# A nanobody against the Bacterial toxin 50 domain

A lysine on a strand of the target gave this site its character, offering a charged side chain for a salt bridge and a backbone available for hydrogen bonding. The target was the Bacterial toxin 50 domain-containing protein of Staphylococcus aureus, possibly represented here by a single domain, and the binder was a 120-residue nanobody. All structures and effects on binding described here came from computational prediction, and none from experiment.

Target sequence: MISNGKMTMKLNNVKQKRHILCTNEYNNKKNNSSLLPSYTIIDSNESEKMTKKEFIDIPVLFDDEGNFRIKQVIDYKKIIGKSYVNGKYIETKLGKVHYSKTGFHVVPYIKKE

Starting nanobody: QVQLQESGGGLVQAGGSLRLSCAASGSIRIIEYSGWYRQAPGKQRELLASIRSDGSTKYADSVKDRFTISRDNAKNTVYLQINSLKPEDTAVYYCNSIIENLDGELWLYWGQGTQVTVSS

In silico complex, binder last:
Amino acid sequence: MISNGKMTMKLNNVKQKRHILCTNEYNNKKNNSSLLPSYTIIDSNESEKMTKKEFIDIPVLFDDEGNFRIKQVIDYKKIIGKSYVNGKYIETKLGKVHYSKTGFHVVPYIKKE
Amino acid sequence: QVQLQESGGGLVQAGGSLRLSCAASGSIRIIEYSGWYRQAPGKQRELLASIRSDGSTKYADSVKDRFTISRDNAKNTVYLQINSLKPEDTAVYYCNSIIENLDGELWLYWGQGTQVTVSS
């Protein structure tokens, strides 16, 4: 069952750091995965501000255990980071935003055809 | 993949009515939430009405006596009936939906918007 609530539009710094070069969180994700993580090139304050402009007054939906994760693709209209595709990093204006009850984080994203 | 498409906008005289539609297509198991919003030039996008999968609805105070949200689950379509229209209602109207796809993932989608213009 999904319950009502308002989304807290706050960046989840721990999850976001998994996608920021030269952090312990990024290096940990890189070392524990067969694929290199995407990373952002805009800072977290800027990404938070840009994402807040796109997400307004949507209720937070939770499952029966109180967990919930919504995803959204946002076109930020400028390069925000790089995504690892076919063995190389490619610049992108798209971010896959992962919303949860602890906040959100932005993962650079490339559309598949 | 899921797309939302708004329709039903247009030019209407003050006092008139329109029925806006938000049709969802693609990989849809259930539409958990849909909302209708509007944005006039130079203003912030505002929520007008919402409806959940259990049928419950909410309305902004500014429109609660004139607007009605409804849904047709068989057509994966959400409607906004907008009555007694005023020039102040002129705006681009947007829908969004939180939709569970066939893989069980929940995604937020926005439509591209439909223009409503109310002449005096």

Residues were numbered sequentially along each chain rather than by an antibody convention. In the starting model, the binder's CDR3 ran alongside target Lys71. Binder Glu105 formed a salt bridge with it, Leu106 and Leu108 hydrogen-bonded to it backbone to backbone, and Trp107 lay against target Lys71, Gln72 and Lys96. Each candidate carried replacements in the binder and was compared with the incumbent, the best design up to that point.

## The CDR loops and the Lys71 strand

The first candidate, Glu32Trp in CDR1 with Glu105Trp in CDR3, ranked worse than the starting design. Glu32 had rested against target Ile2, and Glu105 had paired with target Lys71. Tryptophan could not reproduce that charge pairing and added bulk at both sites, but the candidate could not be placed reliably on the target, so any explanation remained an inference.

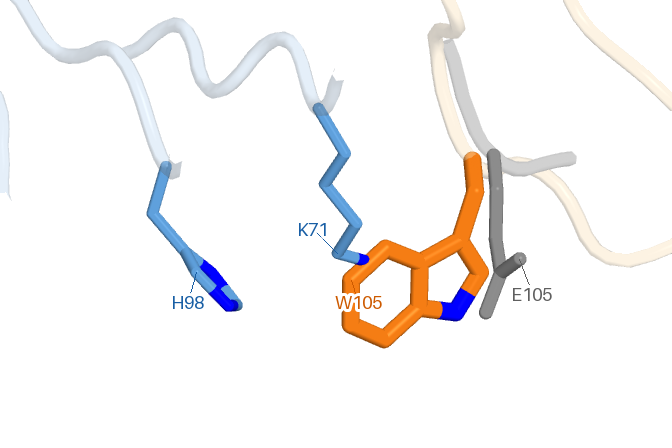
Glu105Trp overlaid on the incumbent's pose near target Lys71 and His98, with the old side chain in gray, the new in orange and target residues in blue. Here and below, any dashes link polar atoms that lie close in one sampled model; the text counts only contacts that most of the models share.

Tyr33Ile in CDR1 with Arg52Ile in CDR2 was disfavored by the calculation. Tyr33 had covered target Pro59, while Arg52 had hydrogen-bonded to target Asn4. Isoleucine offered neither a ring for the proline nor a donor for the asparagine, and no dependable binding geometry emerged.

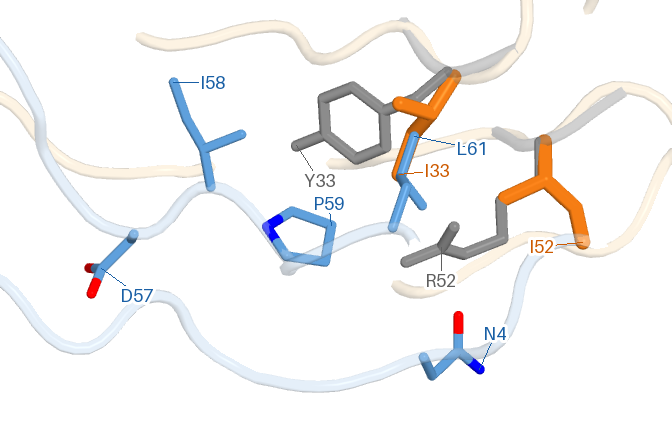
Tyr33Ile and Arg52Ile overlaid on the incumbent's pose near target Asn4, Pro59 and Leu61.

The CDR3 pair Leu106Glu and Leu108Ala was predicted to weaken binding. Leu106 had contacted target Phe68, and Leu108 target Ile58 and Gln72. The modelled complex became uncertain, plausibly because a charge beside a phenyl ring and a shortened side chain removed the nonpolar support around the backbone bonds to Lys71.

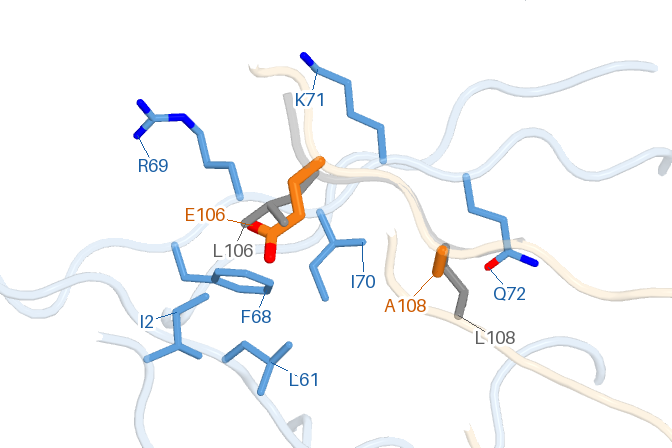
Leu106Glu and Leu108Ala overlaid on the incumbent's pose near target Phe68, Ile70, Lys71 and Gln72.

## The surface around Pro59, Leu61 and Asn4

Combining Tyr33Arg with Ile98Leu in CDR3 was predicted to be deleterious. The original residues had met target Pro59 and Leu61, respectively, and the candidate lacked a well-defined pose. A charged side chain may have suited this nonpolar surface poorly, although the altered branching at position 98 could also have contributed.

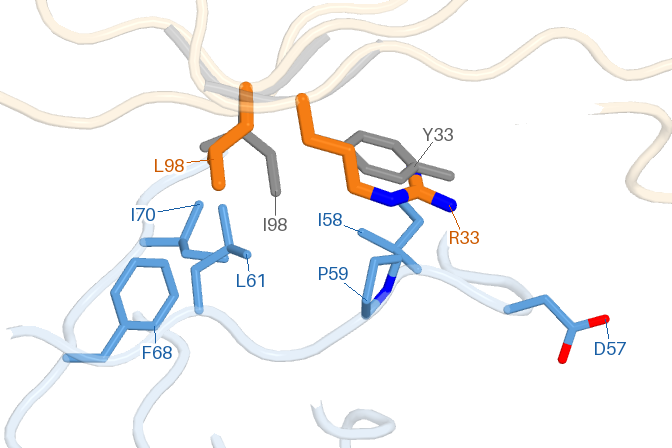
Ile98Leu and Tyr33Arg overlaid on the incumbent's pose near target Ile58, Pro59, Leu61 and Ile70.

With Arg52Ser as its partner, Tyr33Arg again ranked worse. The ring on target Pro59 was gone, and serine was probably too short to reach target Asn4 as arginine had. No trustworthy complex was available to separate these effects.

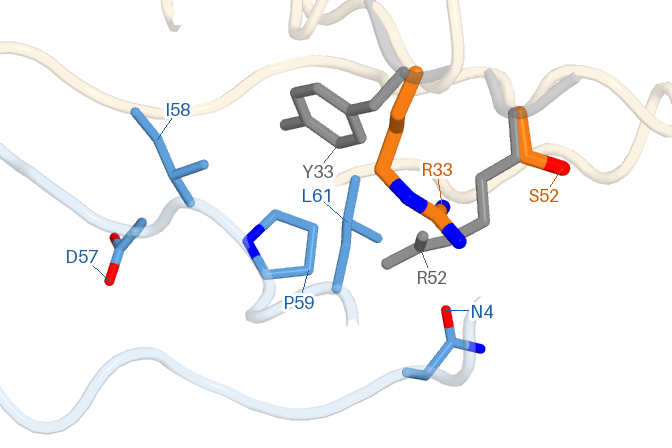
Tyr33Arg and Arg52Ser overlaid on the incumbent's pose near target Asn4, Asp57 and Pro59.

The calculation also disfavored Tyr33Phe with Ile98Leu. Both replacements were conservative, retaining a ring for target Pro59 and an aliphatic group for target Leu61, yet the nanobody's placement became doubtful. The earlier contacts did not explain this, though the tyrosine hydroxyl or the isoleucine's shape may have mattered.

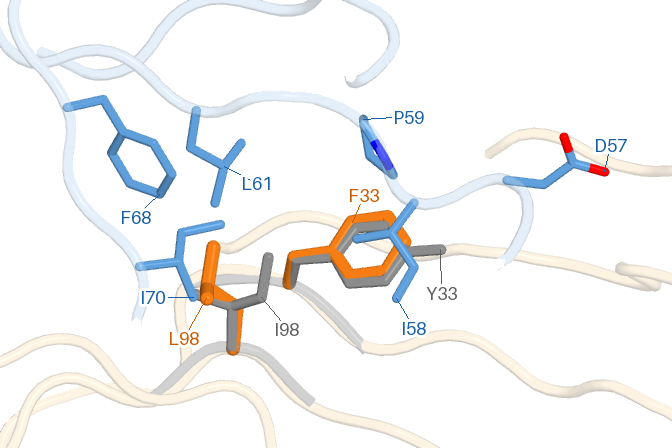
Ile98Leu and Tyr33Phe overlaid on the incumbent's pose near target Pro59, Leu61 and Ile70.

Arg52Tyr with Asn101Leu in CDR3 was predicted to strengthen binding, and this candidate became the incumbent. Tyr52 preserved the hydrogen bond to target Asn4 and added packing against target Pro59, as befitted a side chain with both a polar tip and a flat ring. Position 101 had no persistent target contact as either residue. The contacts thus pointed to Tyr52, but the replacements were not tested separately, and both were carried forward.

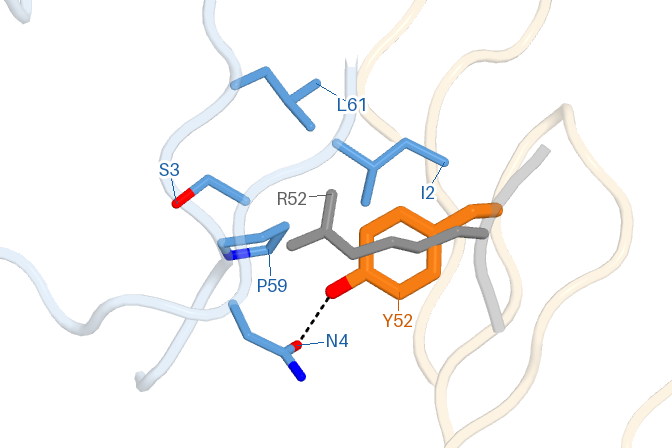
Arg52Tyr beside target Ile2, Asn4, Pro59 and Leu61.

Against this new incumbent, Tyr33Phe with Leu108Phe ranked worse. The nanobody adopted a different pose, in which position 33 met target Leu61 instead of Pro59. Position 108 left target Ile58, Gln72 and the Lys71 backbone for Asn4, Gly5, Met7, Phe62 and Phe68, with a backbone hydrogen bond to Gly5. The larger ring may have fitted poorly beside the original strand, and its new contacts evidently did not compensate for the rearrangement.

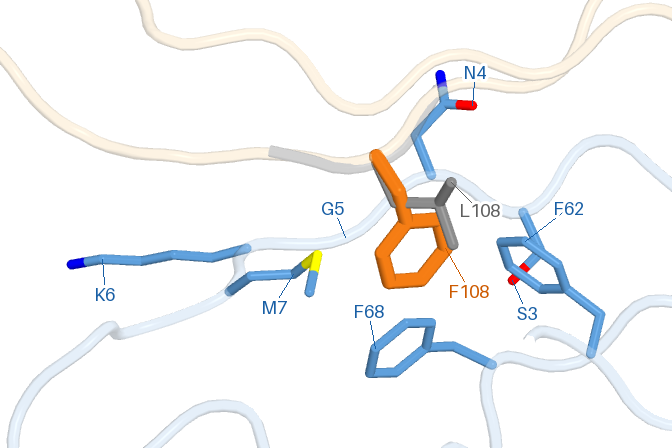
Leu108Phe near target Asn4, Gly5, Met7, Phe62 and Phe68, with the earlier binder overlaid on the new pose.

Tyr33Asn with Tyr52Gln was strongly disfavored. Both tyrosines had lain against target Pro59, and Tyr52 had also bonded to target Asn4. The amides could still form hydrogen bonds in principle, but no credible pose was found, suggesting that polarity alone could not substitute for the two rings.

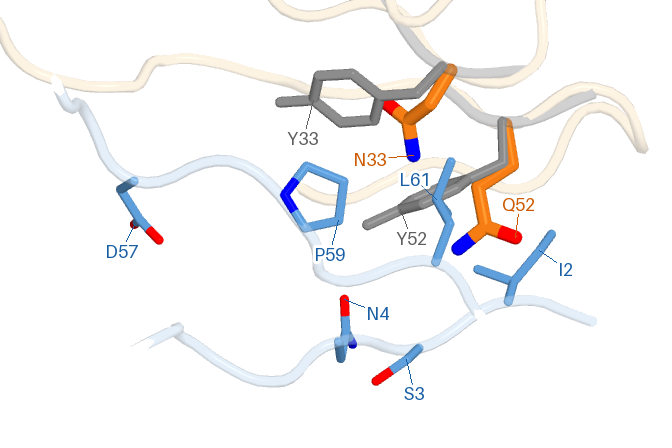
Tyr33Asn and Tyr52Gln overlaid on the incumbent's pose near target Asn4, Pro59 and Leu61.

## CDR3 at Ile70 and CDR2 at Asn4

Two CDR3 replacements, Asn96Lys and Leu106Phe, were together predicted to be neutral, and the incumbent was retained. Binder Asn96 had only grazed target Ile58, whereas the longer lysine hydrogen-bonded to the backbone of target Asp57. Leu106 had lain against target Ile70 in this incumbent, and Phe106 met target Phe68 instead while keeping the backbone bond to Lys71. Elsewhere, binder Tyr52 lost target Pro59 and binder Ile98 lost target Leu61, so gains and losses appeared to cancel.

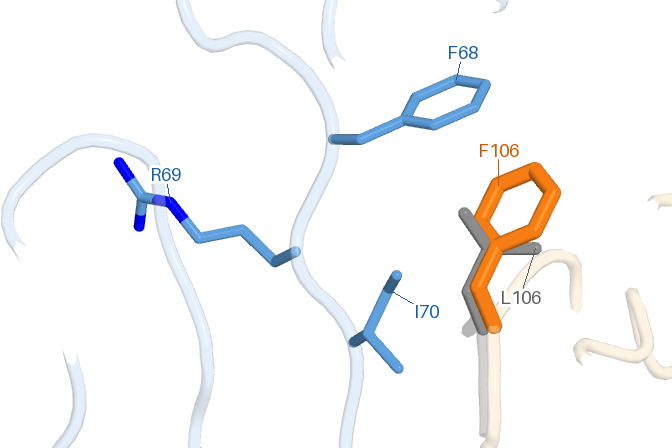
Leu106Phe beside target Phe68, Arg69 and Ile70.

A candidate bearing Tyr52Ser and Leu106Ile ranked far worse. Serine removed the ring that had spanned target Asn4 and Pro59, while isoleucine moved a branch closer to the backbone that paired with target Lys71. Either might have contributed to the absence of a reliable pose.

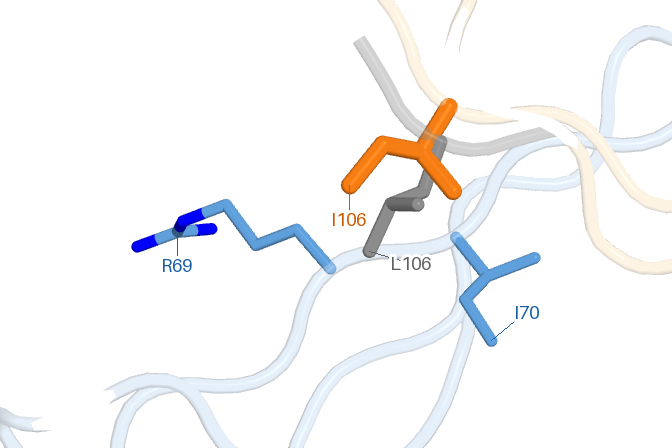
Leu106Ile overlaid on the incumbent's pose near target Arg69 and Ile70.

Lys58Leu in CDR2 with Leu106Val was predicted to weaken binding substantially, and its placement was uncertain. Binder Lys58 had both touched and hydrogen-bonded to target Asn4, and leucine could not supply that bond. Valine, being shorter than leucine, may also have fallen short of target Ile70.

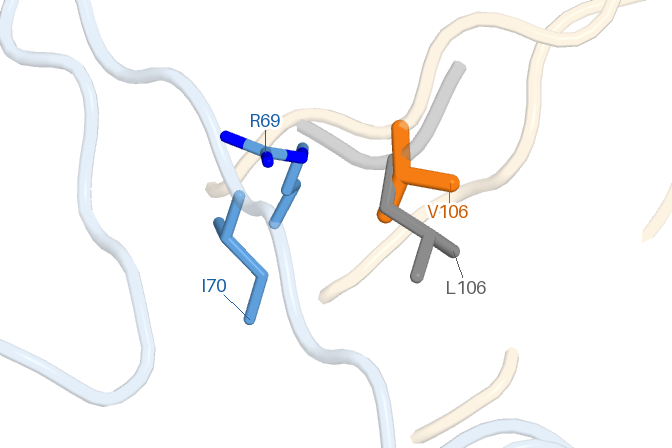
Leu106Val overlaid on the incumbent's pose near target Arg69 and Ile70.

The reversion Tyr52Arg, combined with Asn96Trp, was predicted to be highly deleterious. Arginine had previously reached target Asn4 without the tyrosine's packing on Pro59, and tryptophan introduced considerable bulk where binder Asn96 had scarcely met target Ile58. Since arginine had been compatible with the starting pose, the failure to model a dependable complex cast suspicion on the tryptophan without isolating it.

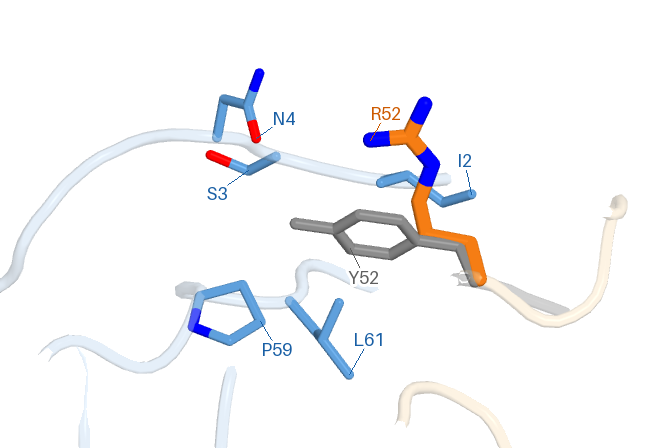
Tyr52Arg overlaid on the incumbent's pose near target Asn4, Pro59 and Leu61.

## The loop from Phe62 to Asp64

Lys58Asn with Glu100Arg in CDR3 was strongly favored by the calculation, and both replacements entered the incumbent. Binder Glu100 had made no lasting target contact, whereas Arg100 formed a salt bridge with target Asp64, lay against Asp63 and hydrogen-bonded to the Phe62 backbone. Reversing the charge plausibly turned repulsion from this acidic loop into attraction. Binder Arg29 also paired with Asp64, and binder Leu106 gained target Leu61 and Phe62, although Leu108 lost target Ile58.

Binder Asn58 gave up the lysine's contacts with target Asn4, which suggested that they were dispensable in this setting. Arg100 was the likelier source of the improvement, but neither replacement was examined alone.

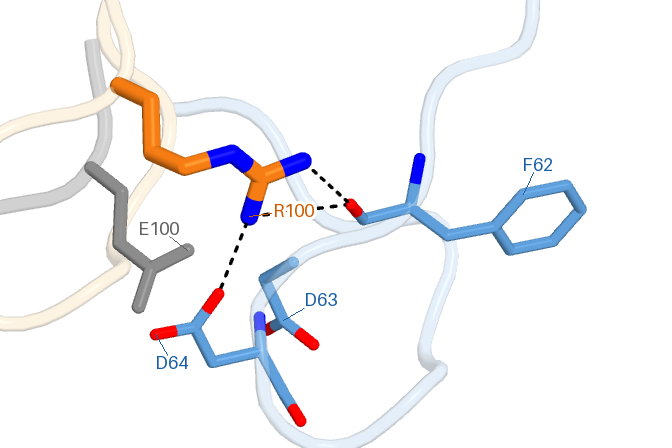
Glu100Arg beside target Phe62, Asp63 and Asp64.

Gly104Thr with Leu106Val, both in CDR3, ranked worse than this incumbent. Gly104 had made a backbone hydrogen bond to target Asp64, which threonine lost, perhaps because the loop needed glycine's conformational freedom. Val106 kept the Lys71 backbone bond but none of the leucine's packing on target Leu61, Phe62, Asp63 and Ile70. The Arg29 salt bridge, the Arg100 bond to target Phe62 and the Tyr52 contact with target Leu61 also disappeared. New contacts from binder Ile98 and Leu108 to target Ile58, and from binder Trp110 to the target Glu54 backbone, did not offset these losses.

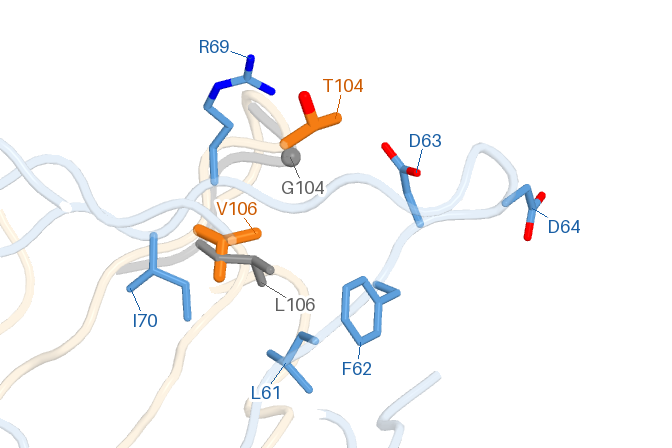
Leu106Val and Gly104Thr beside target Leu61, Phe62, Asp63, Asp64 and Ile70.

The calculation disfavored the CDR3 pair Asp103Ser and Leu106Ile. Asp103 had only brushed target Asp64, and serine made no sustained contact. Ile106 retained target Leu61, Asp63, Ile70 and the Lys71 backbone bond but lost Phe62. Binder Glu32 gained target Leu61, while Tyr52 lost it and Arg100 lost its packing on target Asp63. Branching near the backbone may have loosened the fit, although an effect of the serine could not be excluded.

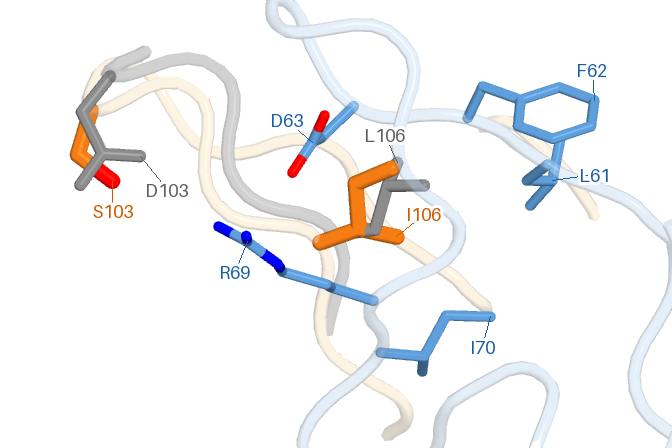
Leu106Ile and Asp103Ser beside target Leu61, Phe62, Asp63 and Ile70.

## What the site required

The best design overall carried Arg52Tyr, Lys58Asn, Glu100Arg and Asn101Leu. It ranked far better than the starting nanobody, although its interface was predicted with only moderate confidence.

Final nanobody: QVQLQESGGGLVQAGGSLRLSCAASGSIRIIEYSGWYRQAPGKQRELLASIYSDGSTNYADSVKDRFTISRDNAKNTVYLQINSLKPEDTAVYYCNSIIRLLDGELWLYWGQGTQVTVSS

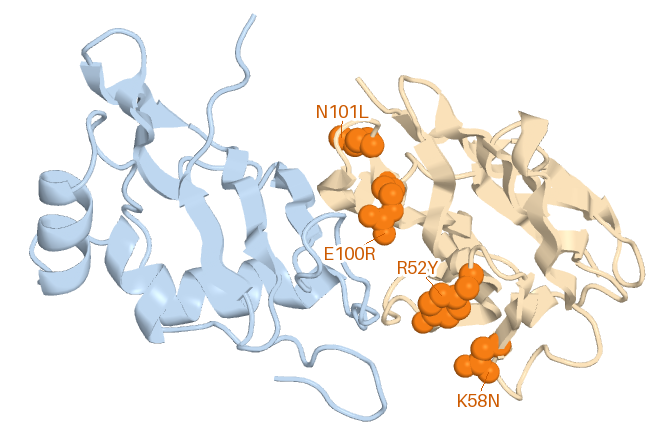
The final complex, with the target in pale blue, the binder in pale orange and side chains that differ from the start as orange spheres.

The predictions favored a binder that engaged three neighboring features. Along the target's Lys71 strand, they favored backbone pairing through Leu106 and Leu108, an acidic Glu105 for the lysine and the broad ring of Trp107 against target Lys71, Gln72 and Lys96. Over target Pro59, Leu61 and Ile70, they favored aromatic and aliphatic cover from binder Tyr33, Tyr52, Ile98 and Leu106, with framework Tyr37 and Trp110 resting on target Ile56. At the acidic Asp63 and Asp64 loop, they favored positive charge from binder Arg100 and Arg29, together with the backbone bond from Gly104.

Because replacements were always paired, the cautions applied to combinations. Candidates ranked worse whenever they replaced Tyr33, Glu105 or Leu108, exchanged Tyr52 for a nonaromatic residue, or changed Ile98 or Gly104. At position 106, phenylalanine was tolerated in one pairing, whereas glutamate, valine and isoleucine appeared only in disfavored candidates. Overall, the predictions favored preserving the strand pairing and the close nonpolar fit while presenting a long, positively charged side chain to the acidic loop.